# Side-chain substitutions in a nanobody designed against ApaG

The target is the Co2+/Mg2+ efflux protein ApaG from Oceanospirillum: MTELTSPTTPEQPENVADLIAVSVEPRFIKAESSADKAQHVFSYRVTIKNGHASTVQVLGRYWKITDGNGSEEEVSGKGVVGEQPVIPSGEQYVYTSGAVFPTPIGFMQGHLELLDVDKGETFKVLVPTFRLAMPSILQ

The starting binder is a 116-residue nanobody: QLQLVESGGGLVQAGGSMRLSCAASGSIFPPFEGWHRQAPGKQRELVAAIFFDITFYDDSVKGRFTISRDNTKNTVYLQMNSLKVEDTAVYYCAREREGGGKRYYWGQGTQVTVSS

The site consists mostly of strands and loops. In the starting design, the binder's CDR2 loop meets target I29, E32, V41, T96 and G98, while CDR3 reaches target R61. Framework, CDR1 and CDR3 residues gather around the target loop from V81 to E83. Numbering is sequential along each chain and follows no antibody scheme.

All structures and outcomes here are computed rather than measured, so real binding may differ.

## 1. D53S+K102R

According to the structural model, D53S+K102R increases binding to the target. In CDR2, D53 holds a negative charge near target E32, whereas the neutral serine makes a backbone hydrogen bond with it. In CDR3, K102 has no steady partner, but arginine rests against target V75. Either relief of repulsion or added packing could explain the gain, and both substitutions are carried forward.

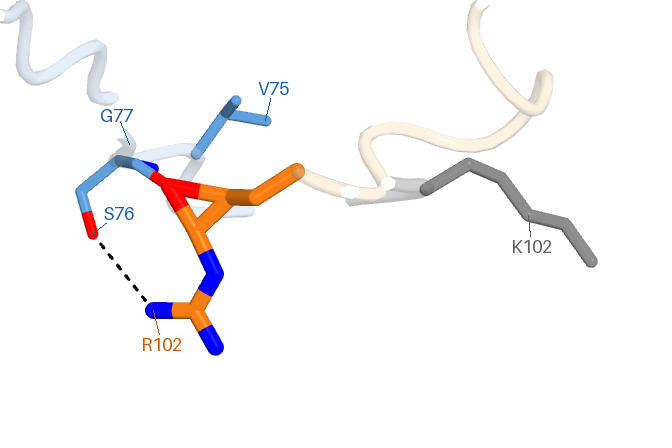
K102R beside target V75, S76 and G77, with the old side chain gray, the new one orange and target residues blue. Only one of the repeated predictions is pictured each time, with dashes for its possible hydrogen bonds; a bond that most other predictions lack is treated as absent in the text.

## 2. F52G

Carrying F52G, the binder is predicted to attach far less firmly. The F52 ring in CDR2 lies against target E32, V41 and V100. Glycine has no side chain to cover this partly hydrophobic patch, which may be why the candidate cannot be placed reliably on the target.

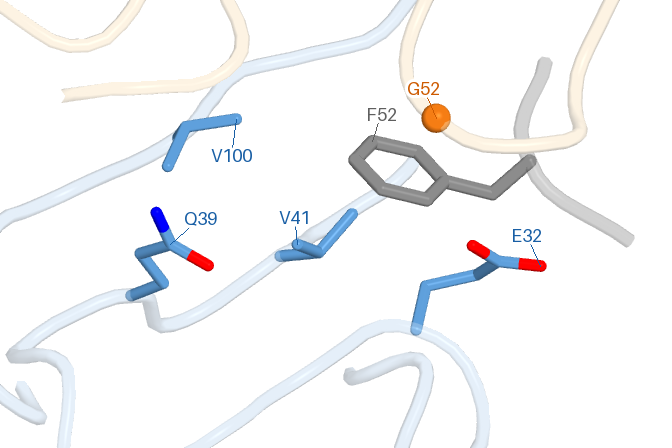
F52G beside target E32, Q39, V41 and V100.

## 3. F29S+F52S

Once F29S+F52S is made, the binder is expected to grip far more loosely than the best design so far. F29 in CDR1 has no lasting target contact in that design, so suspicion falls on the small, polar serine replacing F52 beside the target valines. The candidate's pose is uncertain, however, and the two effects cannot be separated.

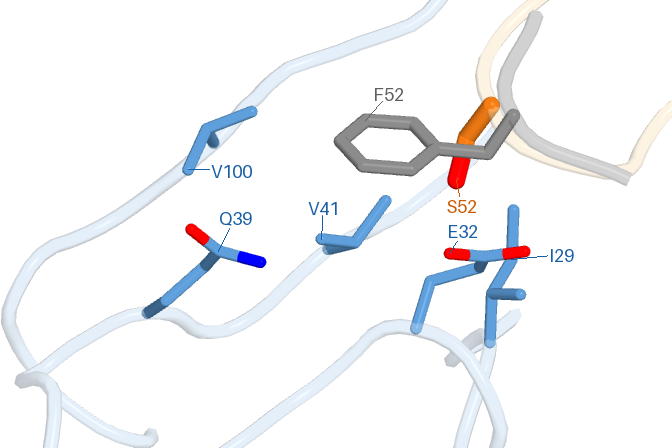
F52S beside target I29, E32, Q39, V41 and V100.

## 4. F56P

In the model, F56P sharply decreases binding, leaving no convincing pose. F56 in CDR2 has no steady target partner in the best design so far, so lost contacts do not explain this. Proline restricts the backbone and lacks an amide hydrogen, and it may distort CDR2.

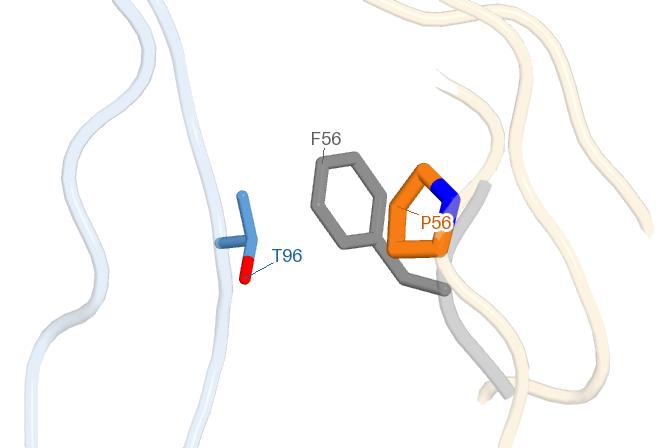
F56P beside target T96.

## 5. F29L+F51I

With F29L+F51I, predicted attachment is much less firm, and the binder's placement becomes unclear. F29 has no stable contact to lose, but F51 in CDR2 sits against target V41 and G98. A flat ring may fit over that glycine better than branched isoleucine does, although either substitution could be responsible.

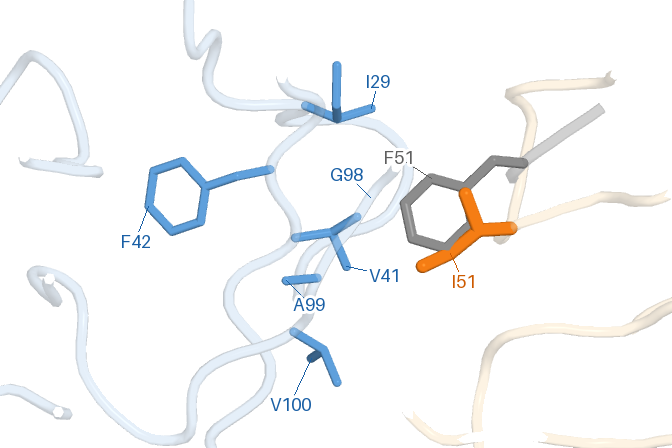
F51I beside target I29, V41, F42 and G98 to V100.

## 6. F29S+F52V

After F29S+F52V, the modelled grip is far looser than that of the best design so far, with no dependable pose. Valine is hydrophobic but probably too short to span target E32, V41 and V100 as F52 does. A contribution from F29S cannot be excluded.

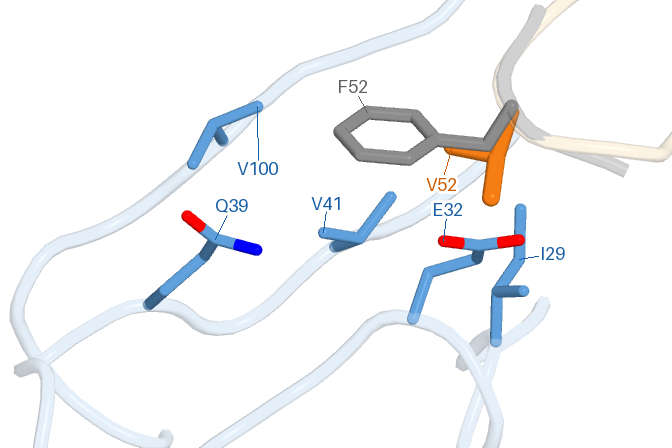
F52V beside target I29, E32, Q39, V41 and V100.

## 7. F56Y

The model predicts that F56Y greatly decreases binding. Tyrosine adds only a hydroxyl to a ring that lacks steady target contacts at this stage, yet the candidate finds no clear position on the target. The contacts leave this unexplained.

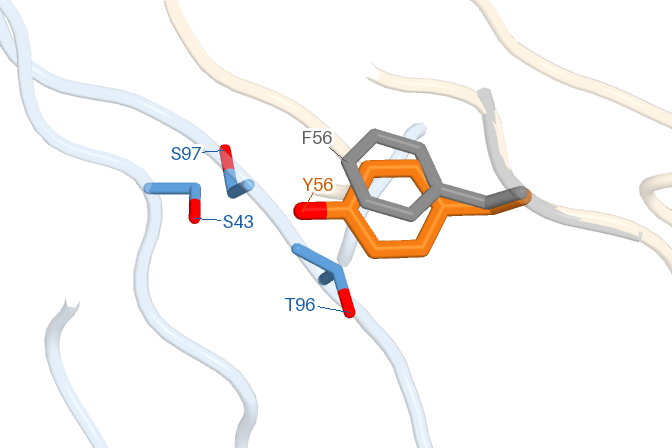
F56Y beside target S43, T96 and S97.

## 8. F51E+F52W

Carrying F51E+F52W, the binder is expected to attach much less firmly. Both original rings touch target V41. Glutamate brings a charge to this nonpolar surface, and the larger tryptophan may crowd it. Either could account for the loss of a well-defined pose.

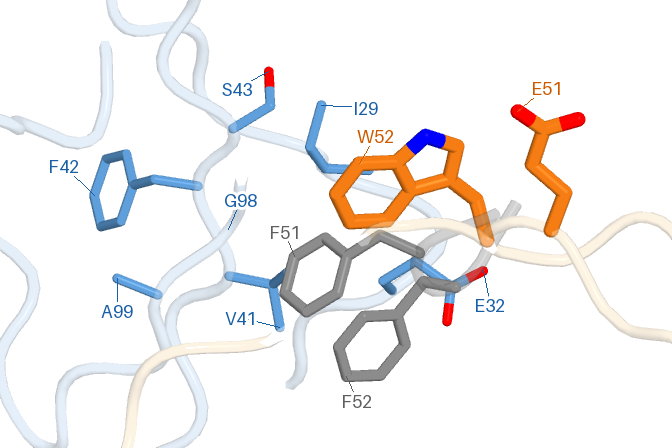
F51E+F52W beside target I29, E32, V41 to S43, G98 and A99.

## 9. F52N

Once F52N is made, the predicted grip is far looser than that of the best design so far, and the pose is unresolved. A short, polar amide is probably a poor replacement for a ring that shields target V41 and V100 from water.

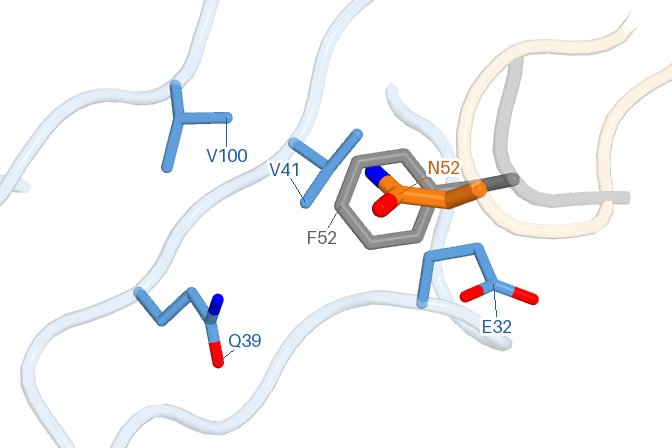
F52N beside target E32, Q39, V41 and V100.

## 10. F52H

According to the structural model, F52H strongly decreases binding, and no reliable complex emerges. Histidine keeps a flat ring but is smaller and more polar than phenylalanine. This suggests that aromatic character alone is not enough beside target V41 and V100.

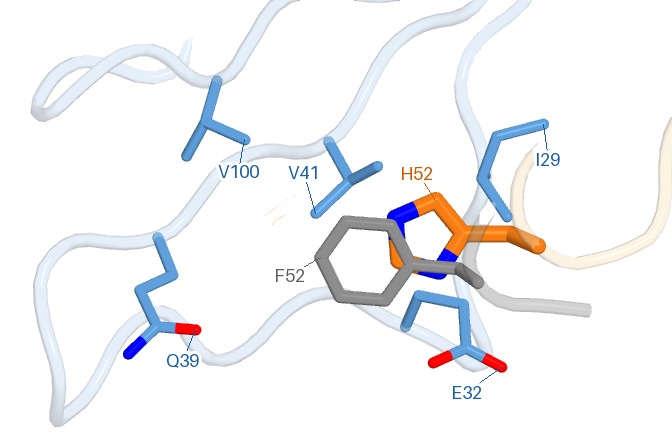
F52H beside target I29, E32, Q39, V41 and V100.

## 11. F51R

With F51R, the binder is predicted to attach far less firmly, in no definite orientation. A flexible, charged side chain replaces the ring against target V41 and G98. Burying a charge without a partner is costly, which is a plausible reason for the loss.

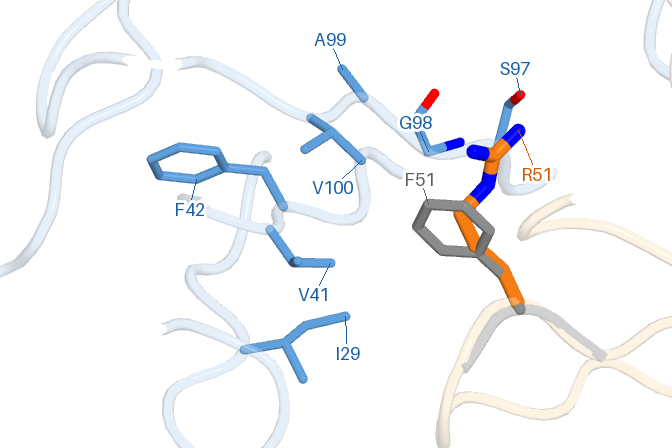
F51R beside target I29, V41, F42 and S97 to V100.

## 12. R102G

Once R102G is made, the binder is expected to grip more tightly than the best design so far. Arginine lies against target V75, while glycine only grazes target R61 and V75. Elsewhere, the binder's framework R44 gains packing against target E83. Removing bulk or freeing the CDR3 backbone may let the whole binder settle better. R102G is carried forward alongside D53S.

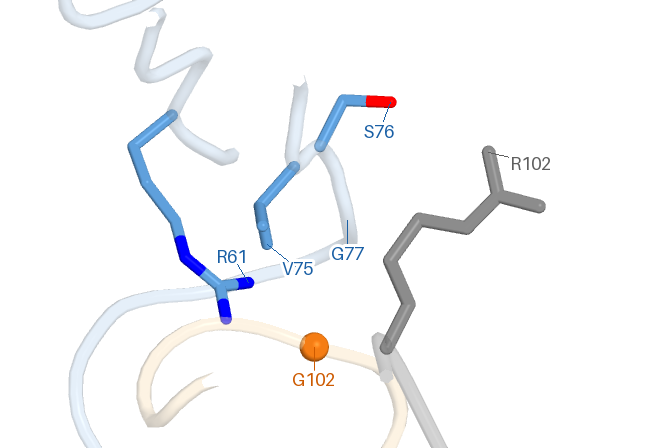
R102G beside target R61, V75, S76 and G77.

## 13. F29P

In the model, F29P decreases binding. F29 now brushes target Q39, and proline keeps no steady contact. So light a touch may not explain the whole loss, and proline could also alter the shape of CDR1. F29 is retained.

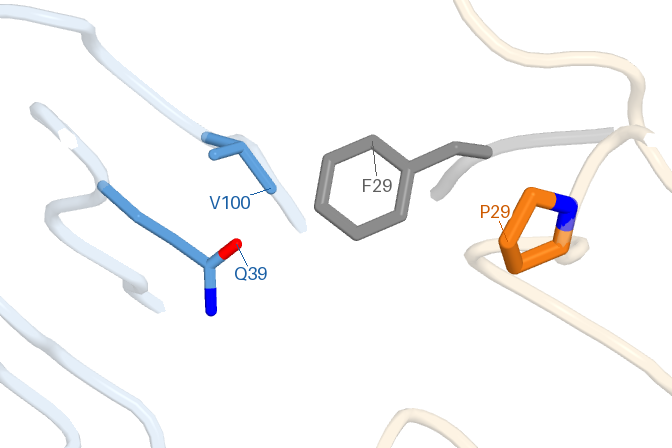
F29P beside target Q39 and V100.

## 14. F56K

Carrying F56K, the binder is predicted to attach much less firmly, and its placement is uncertain. In the best design so far, F56 leans on target T96, and charged, flexible lysine probably cannot reproduce that fit. Taken with proline and tyrosine, this suggests a need for phenylalanine's particular shape and nonpolar character.

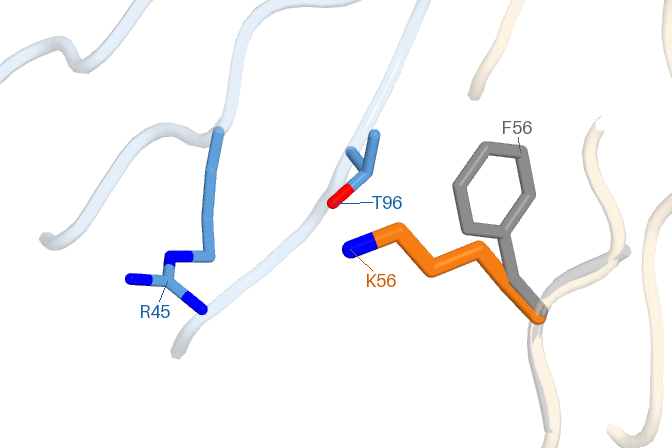
F56K beside target R45 and T96.

## 15. F52G

With F52G now made alongside G102, the computed grip is far looser than that of the best design so far. Here F52 contacts target Q39 as well as E32, V41 and V100, and removing the ring again leaves no trustworthy pose. The change in CDR3 apparently cannot compensate.

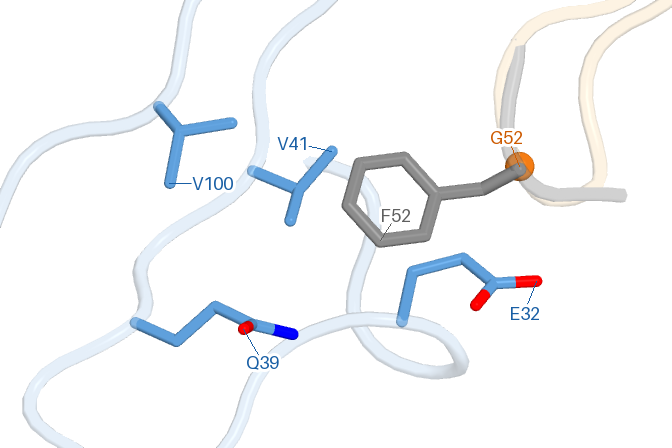
F52G beside target E32, Q39, V41 and V100.

## 16. E98V

According to the structural model, E98V greatly increases binding. The binder's E98 in CDR3 has no lasting target contact, whereas valine nestles against target A99. A compact hydrophobic side chain probably suits the alanine methyl group better than a carboxylate, which prefers water. E98V is kept.

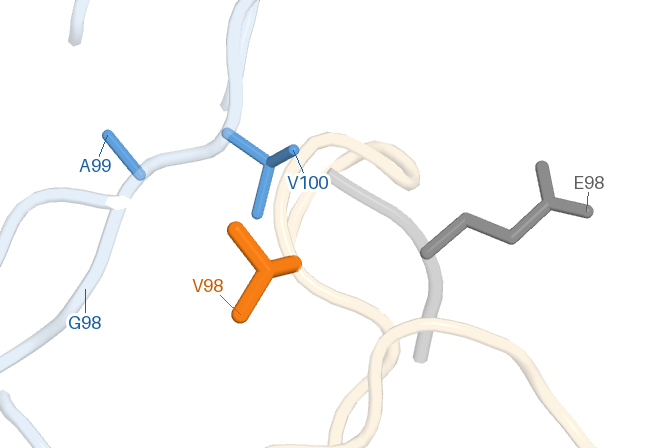
E98V beside target G98, A99 and V100.

## The resulting design

Candidate 16 is the best overall and is predicted to bind far better than the start, from which it differs by D53S+E98V+K102G.

Its sequence is: QLQLVESGGGLVQAGGSMRLSCAASGSIFPPFEGWHRQAPGKQRELVAAIFFSITFYDDSVKGRFTISRDNTKNTVYLQMNSLKVEDTAVYYCARERVGGGGRYYWGQGTQVTVSS

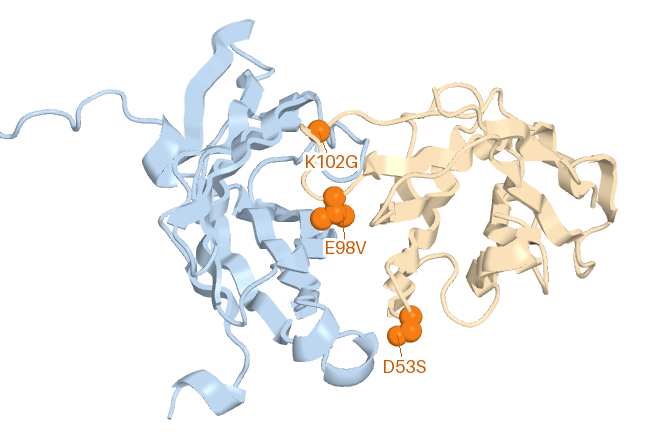
The whole final complex, with the target pale blue, the binder pale orange and the side chains that differ from the start as orange spheres.

## What this target wants from a binder

The predictions favor hydrophobic cover over the target's strands. Binder F51 and F52 cover target V41 and V100, binder F56 meets target T96, and binder V98 meets target A99. Nearby, the binder's P30, F32 and I54 add further packing. The favored design also has a small, neutral hydrogen-bonding serine at binder position 53, facing target E32, although D53S is never tested alone. At binder position 102, glycine is preferred to arginine despite making less contact.

Around the target's V81 to E83 loop, binder H36 and R44 supply a hydrogen bond and a salt bridge to E83, while binder L46, Y104 and W106 provide packing. Binder E96 pairs with target R61. These positions are never varied, so their roles rest on the modelled contacts alone.

The predictions argue against small or polar residues at binder position 52, charge at 51, glutamate at 98 and proline at 29. They also favor leaving F56 alone, since even tyrosine brings a large loss in predicted binding.